Designing a minibinder against an antibiotic biosynthesis monooxygenase

A site built mostly from beta strands poses two chemical problems at once. Its exposed backbone needs hydrogen-bond partners in the proper geometry, while its side chains, here a mix of aromatic, aliphatic and charged groups, need a cover that matches in both shape and polarity. This site belongs to an antibiotic biosynthesis monooxygenase from Eubacteriales, and the sequence shown may be one domain of it. All structures and binding outcomes here are computed, and none is measured.

Target sequence: MSCNAPLYNVNEINVQPGLENSYAKFSHKLNEYLKAKYGEYYIGLELYKNKKKSTKFFVVASYKDKRGIENAAEVIGDDIRRIYDKVWGDKVKRTSIFAFVDYTRLIPPQKNR

Starting minibinder, 78 residues: SLIDLLRDRFGDDLKEVSISEDGILTFIVNSDGYRLSGKLDLNDKKAIISSNRPPSEGIDLIIELVDVLNEVVKKYDQ

Structure prediction before any mutation:
Amino acid sequence: MSCNAPLYNVNEINVQPGLENSYAKFSHKLNEYLKAKYGEYYIGLELYKNKKKSTKFFVVASYKDKRGIENAAEVIGDDIRRIYDKVWGDKVKRTSIFAFVDYTRLIPPQKNR
Amino acid sequence: SLIDLLRDRFGDDLKEVSISEDGILTFIVNSDGYRLSGKLDLNDKKAIISSNRPPSEGIDLIIELVDVLNEVVKKYDQ
Repeated sequence: MSCNAPLYNVNEINVQPGLENSYAKFSHKLNEYLKAKYGEYYIGLELYKNKKKSTKFFVVASYKDKRGIENAAEVIGDDIRRIYDKVWGDKVKRTSIFAFVDYTRLIPPQKNR
Repeated sequence: SLIDLLRDRFGDDLKEVSISEDGILTFIVNSDGYRLSGKLDLNDKKAIISSNRPPSEGIDLIIELVDVLNEVVKKYDQ
């Protein structure tokens, strides 16, 4: 199947002071783990550091827009929550609205325009 | 108010905002022709967001939107 434009999921991350570099290294390792385990749906993540508050980040994850993505995203999300709990406990807070940001050139008729 | 969080963040770029009795926040943000529209379910903490351009071209605006939606959810839960 041809690749559609990616779907994006954005998470706010707050780390305890002093953990910024460790968290950035963790995010790189997490990206490699998710690519290896979930490459059918997962594309990658990019880490954005907040310029004003060094302990705040946004993680932007991208996924292939294909059949099964909603269920796959739930499975992947559960594994990510497990990993965060195991590695960080309460030292890293991940505030998440579960959201996909998709791309449209026009509002499709079946989307309530 | 919850809506004021979006108004404060986006000013004139906020083209539409409303909250239904069922707790669905509906919004449209348009910054220099880059349009983000969608709905946030305040109880489920889930959002569906559509953009009229590739998200890679507007990552900063998307981050600002999600940041304020997280603030809205936090305030709603108080």

The binder's fourth strand pairs with the target strand around Phe98 to Asp102, and its second helix lies across the target's sheet. Mutated residues always belong to the binder. Each variant is made from, and compared with, the best design so far, called the incumbent.

How does binding shift, if at all, with Ile49Thr/Asn70Met?

Prediction: It shifts downward. On the binder's strand, Ile49 makes backbone hydrogen bonds with target Phe100 and Asp102, whereas Thr49 bonds with Val101. On the helix, Met70 still touches target Thr95 and Ile97 but lacks the hydrogen bond from Asn70 to target Glu12. Binder Lys45 and Ser50 also lose hydrogen bonds, suggesting disturbed strand pairing, though neither mutation can be blamed alone.

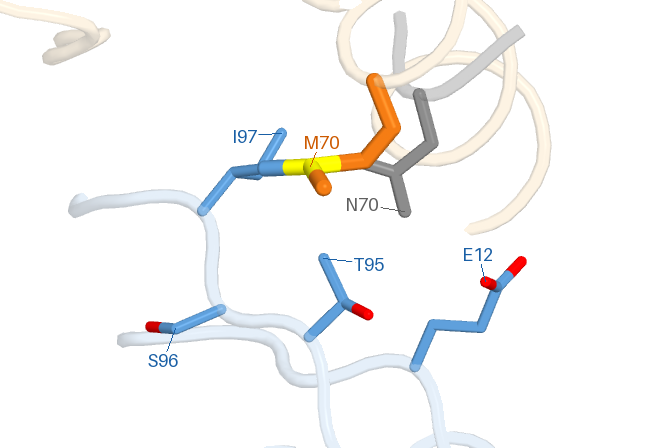
Asn70Met beside target Glu12, Thr95, Ser96 and Ile97, with the old side chain gray, the new one orange and target residues blue. These views use one predicted model apiece and draw its polar contacts as dashes; the text goes by what most predictions agree on, which may be fewer bonds.

Does Ala47Met strengthen, weaken or preserve binding?

Prediction: It weakens binding greatly, by this estimate. Ala47 sits in the pairing strand, its backbone bonded to target Phe98. With methionine there, the binder cannot be placed reliably, perhaps because the longer side chain has no room.

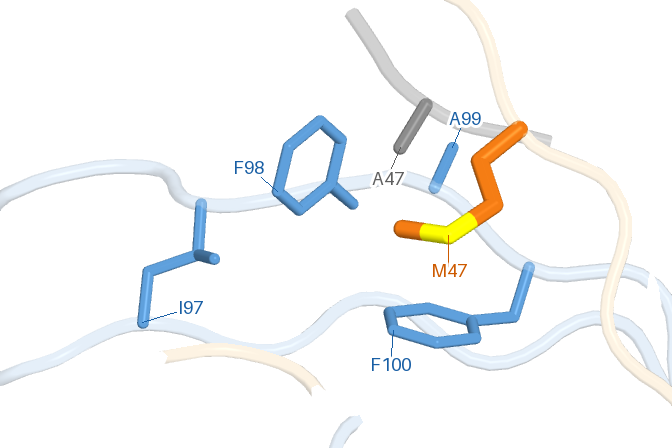
Ala47Met beside target Ile97, Phe98, Ala99 and Phe100.

Is Pro55Val deleterious to binding?

Prediction: No, it is advantageous, and this variant becomes the incumbent. At the start of the binder's second helix, Pro55 rests against target Tyr8, Val101 and Tyr103, while Val55 retains only Tyr8. The contacts do not explain the gain, although removing the proline ring may let the backbone settle differently.

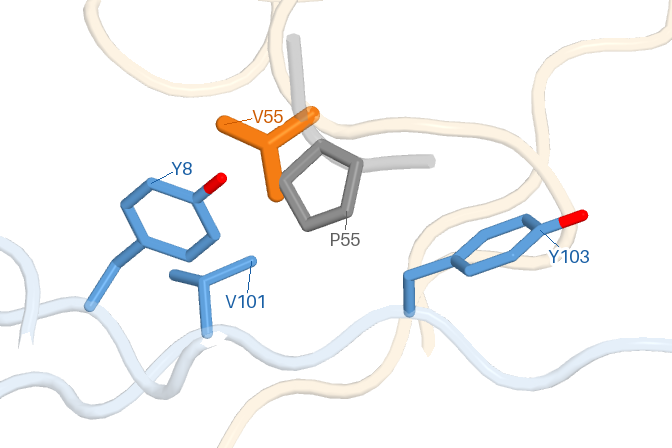
Pro55Val beside target Tyr8, Val101 and Tyr103.

Can Asp67Arg be regarded as beneficial for engaging the target?

Prediction: No, it is highly detrimental. From the helix, Asp67 forms a salt bridge with target Lys56 and touches Phe58, while lying near the like-charged Glu12. Arginine might seem a good partner for that glutamate, yet no dependable complex emerges. The salt bridge plausibly matters more than the repulsion.

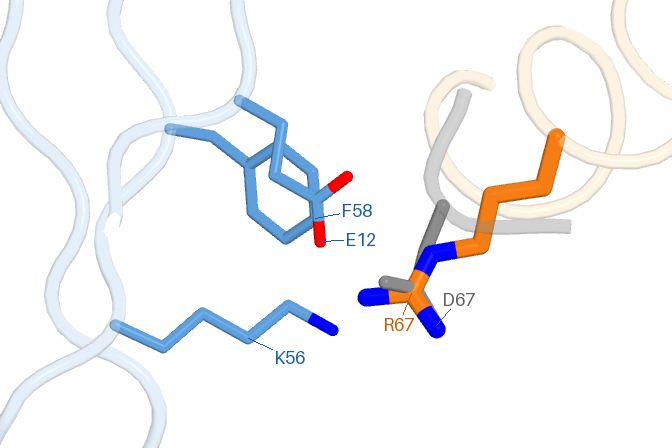
Asp67Arg beside target Glu12, Lys56 and Phe58.

How does Ile62Met/Ile63Leu alter the interaction?

Prediction: The interaction is diminished. Both helix positions keep their target partners, Val101 for residue 62 and Tyr48 and Phe58 for residue 63. Binder Ile59, however, loses touch with target Val60, which suggests that similarly greasy side chains of different shape can change how the helix sits.

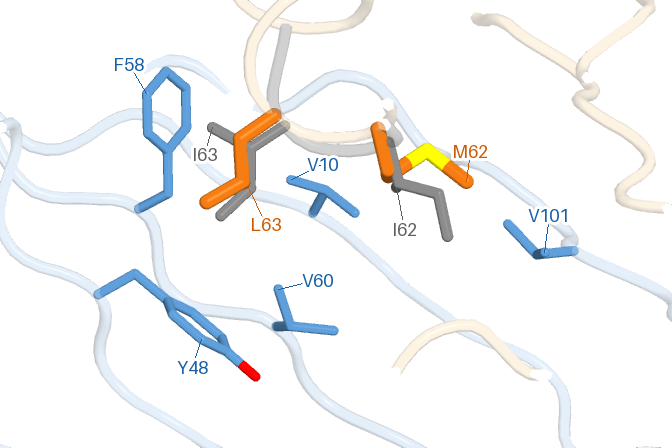
Ile62Met and Ile63Leu among target Val10, Tyr48, Phe58, Val60 and Val101.

Which way, if either, does binding move with Ile49Asn/Ser51Tyr?

Prediction: It moves sharply downward. Both original strand residues hydrogen-bond to the backbone of target Asp102, and Ile49 also lies against target Val101. The variant has no trustworthy bound arrangement. Losing a nonpolar contact and replacing a small hydroxyl side chain with a bulky ring could each contribute.

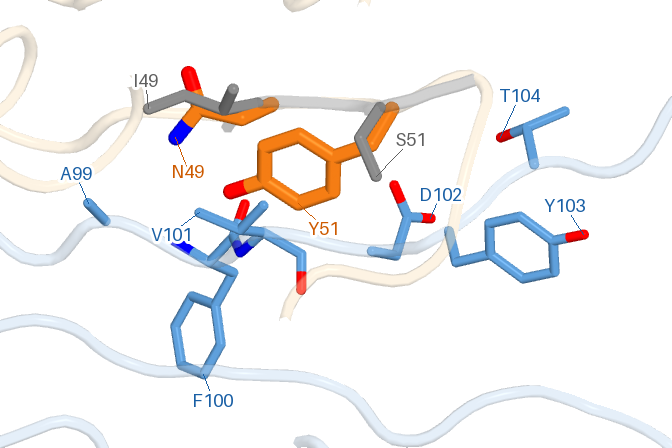
Ile49Asn and Ser51Tyr, laid onto the earlier design's pose, along target Ala99 to Thr104.

What is the best estimate for Val55Gln/Asp67Met: stronger, weaker or unchanged binding?

Prediction: Much weaker, by this estimate. Glutamine puts a polar group where Val55 meets target Tyr8, and methionine removes the charge that pairs with target Lys56. The binder's placement becomes uncertain. This fits a need for the salt bridge, but the two effects cannot be separated.

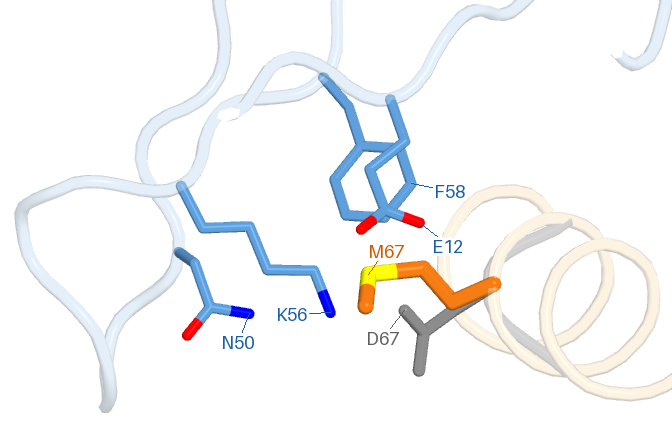
Asp67Met, laid onto the earlier design's pose, near target Glu12, Asn50, Lys56 and Phe58.

Is Arg53Trp/Leu69Phe deleterious to binding?

Prediction: Yes, severely. Before and after, binder loop residue 53 only grazes target Tyr103, and helix residue 69 only grazes target Ile97. The aromatic rings gain no firm contact, and the interface offers no clear reason for so large a loss.

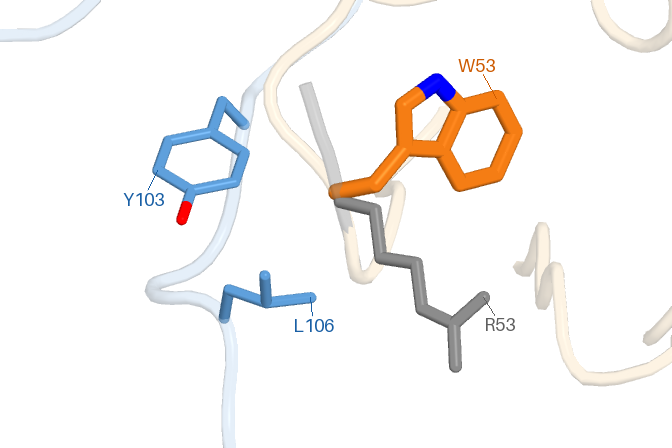
Arg53Trp near target Tyr103 and Leu106.

Can Val66Met be considered beneficial?

Prediction: No, it is strongly detrimental. Val66 points from the helix onto target Val10, and methionine reaches Ile97 and Ala99 as well. Touching more residues need not mean fitting better, and the longer chain may crowd the space between helix and sheet.

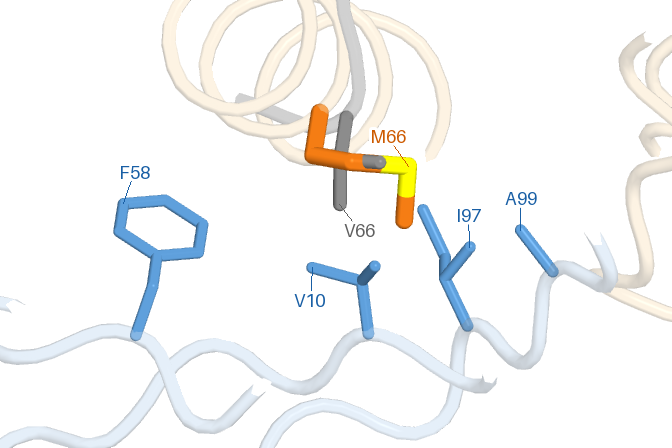
Val66Met among target Val10, Phe58, Ile97 and Ala99.

What does Ile62Val/Asn70Asp do to the interaction?

Prediction: It is greatly diminished. Ile62 sits against target Val101, which the shorter valine scarcely reaches. Asp70 hydrogen-bonds to target Ser96, giving up the asparagine's bond to Glu12 and its packing with Thr95 and Ile97. Looser packing and another negative charge near target Glu12 are both possible causes.

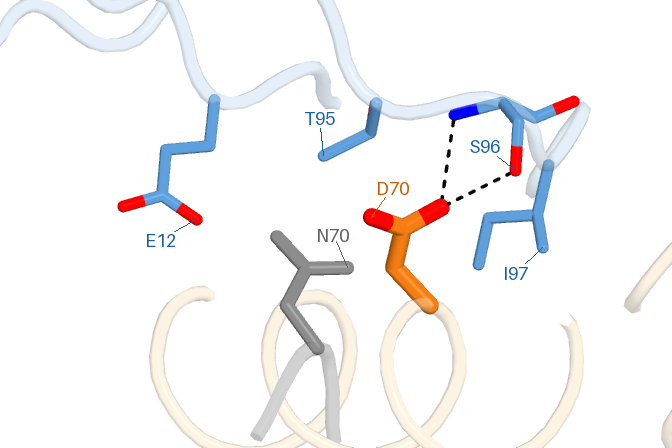
Asn70Asp beside target Glu12, Thr95, Ser96 and Ile97.

How does binding shift, if at all, with Ile63Thr?

Prediction: It shifts downward. Ile63 spans target Tyr48 and Phe58, but the smaller, more polar threonine reaches only Phe58. Binder Ile59 also parts from target Val60. The two aromatic rings seem to suit the size and shape of isoleucine.

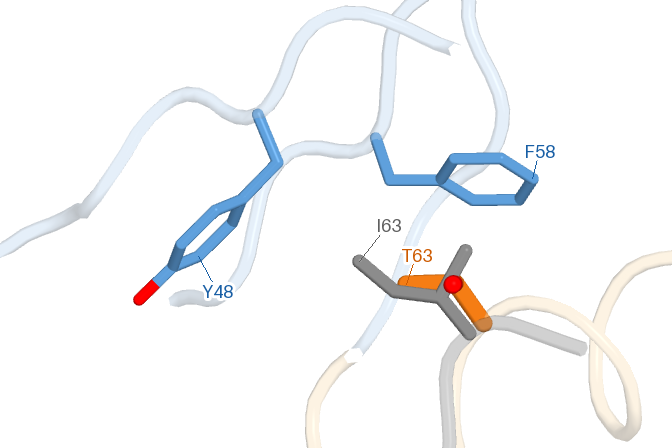
Ile63Thr beside target Tyr48 and Phe58.

Would Ile49Tyr strengthen, weaken or preserve binding?

Prediction: It weakens binding substantially. Tyrosine keeps the contact with target Val101 and adds Ala99, but its backbone bond to Asp102 disappears, as does the one between binder Lys45 and target Phe98. The ring may be accommodated at the expense of strand pairing.

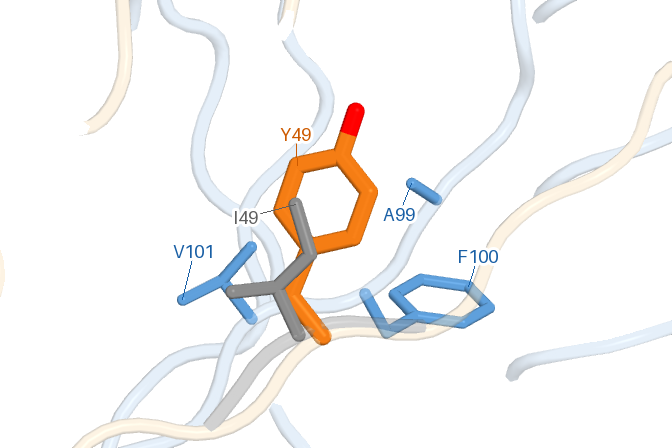
Ile49Tyr beside target Ala99, Phe100 and Val101.

Is Arg53Ile/Pro54Gly harmful to binding?

Prediction: Yes, very harmful. In the binder loop between strand and helix, residue 53 remains at the fringe of target Tyr103, while glycine gives up most of proline's contact with that ring. Binder Ile59 loses target Val60 too. A more flexible loop might position the helix less well, though neither mutation is tested alone.

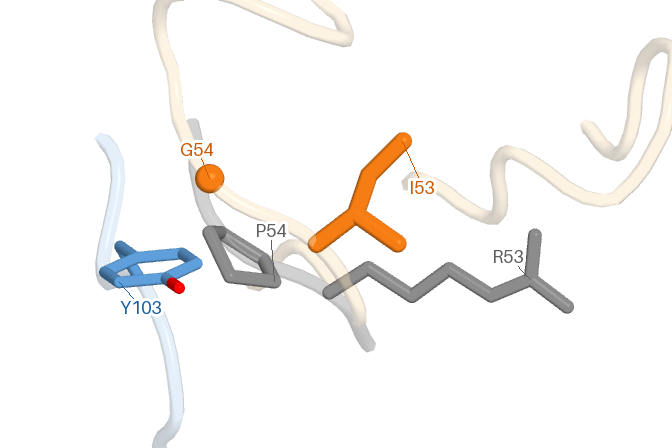
Arg53Ile and Pro54Gly near target Tyr103.

Does Val55Leu/Leu69Val benefit engagement of the target?

Prediction: No, it is highly detrimental. Leu55 keeps target Tyr8 and adds a backbone hydrogen bond to Asp102, while Val69 meets target Phe98 where leucine merely brushed Ile97. Elsewhere, binder Lys45 loses its backbone bond to target Phe98, and binder Ile59 leaves target Val60. The local gains may come with a poorer overall fit.

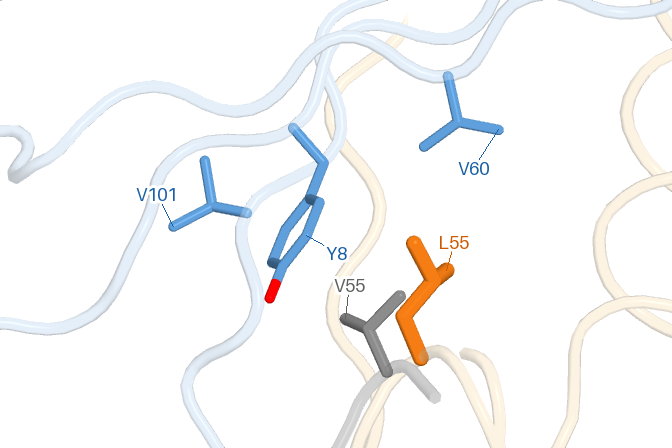
Val55Leu near target Tyr8, Val60 and Val101.

How does Asp67Tyr alter the interaction?

Prediction: It is severely diminished. Tyrosine could in principle stack with target Phe58, but it cannot replace the salt bridge to Lys56, and no convincing bound structure results. Arginine, methionine and tyrosine all remove the negative charge here, making that a likely common cause.

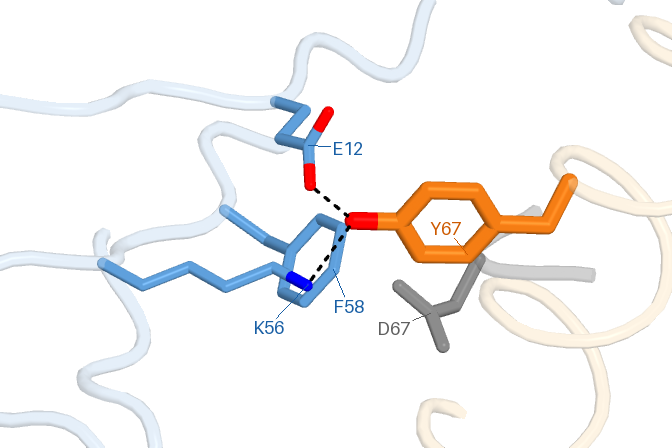
Asp67Tyr beside target Glu12, Lys56 and Phe58.

Does binding shift with Ile63Val/Leu69Met, and in which direction?

Prediction: It shifts far downward. Like threonine, Val63 keeps target Phe58 and loses Tyr48, so nonpolar character alone appears insufficient to span both rings. Residue 69 stays marginal to target Ile97. Its mutation may still contribute, since the contacts do not explain why this loss exceeds that of Ile63Thr.

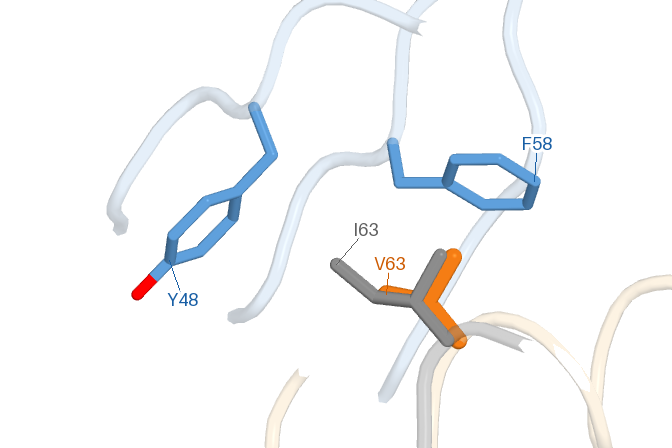
Ile63Val beside target Tyr48 and Phe58.

Does Ser56Pro/Ile59Met strengthen, weaken or preserve binding?

Prediction: It strengthens binding, by this estimate, and the variant becomes the incumbent. Ser56 has no consistent partner, whereas Pro56 rests on target Tyr8, in the first turn of the helix where proline is often tolerated. Met59 keeps isoleucine's contacts with target Tyr48 and Val60. Binder Val55 and Val66 gain contacts with target Asp102 and Phe58, respectively, and binder Asn70 gains a hydrogen bond to target Thr95. The whole helix may sit more snugly, with the credit belonging to the pair.

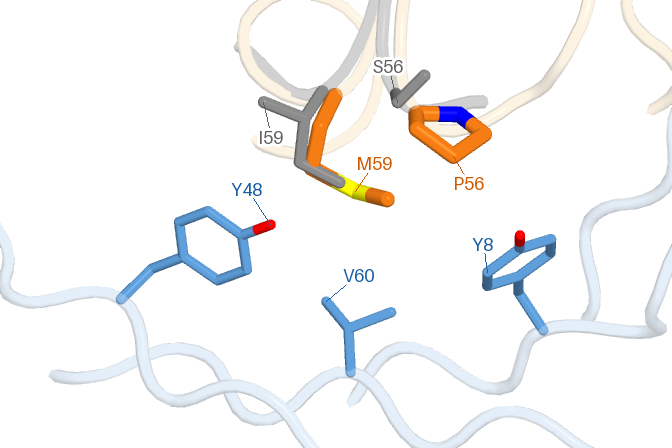
Ser56Pro and Ile59Met beside target Tyr8, Tyr48 and Val60.

The best design overall carries Pro55Val/Ser56Pro/Ile59Met. It is predicted to bind far better than the starting design, and its interface is modelled with confidence.

Final sequence: SLIDLLRDRFGDDLKEVSISEDGILTFIVNSDGYRLSGKLDLNDKKAIISSNRPVPEGMDLIIELVDVLNEVVKKYDQ

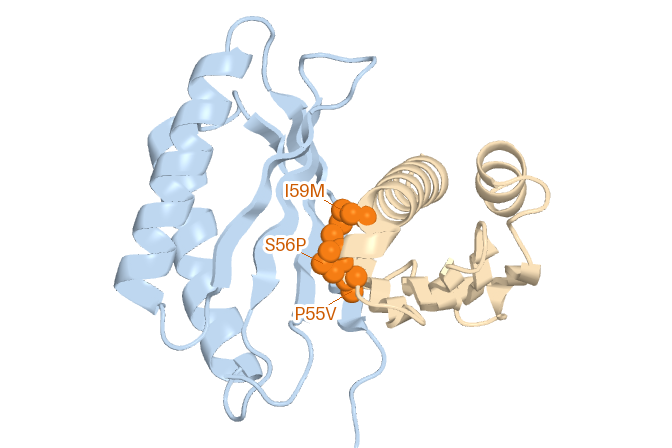
The whole final complex, with the target pale blue, the binder pale orange and side chains that differ from the start as orange spheres.

The predictions favor a binder that extends the target's sheet and covers it with a closely fitted helix. Binder Lys45, Ala47, Ile49 and Ser51 supply backbone hydrogen bonds to target Phe98, Phe100, Asp102 and Thr104. The favored strand has a small residue at 47, isoleucine at 49 against target Val101, and serine at 51, followed in the loop by Pro54 against target Tyr103.

On the helix, the predictions favor valine at 55 and proline at 56 over target Tyr8, together with methionine at 59 over target Tyr48 and Val60. Beta-branched nonpolar residues fill the middle, with Ile62 on target Val101, Ile63 across target Tyr48 and Phe58, and a compact Val66 on target Val10. Farther along, the preference turns polar, with Asp67 pairing with target Lys56 and Asn70 bonding to target Glu12 and Thr95, before Val73 covers target Ile97.

The clearest changes to avoid, on these predictions, are added bulk at binder positions 47, 49 and 66, a shorter side chain at 63, and loss of the negative charge at 67. Mutations at 51, 53, 54, 62, 69 and 70 also fare poorly, but they appear only in pairs, so the needs of those positions are less certain.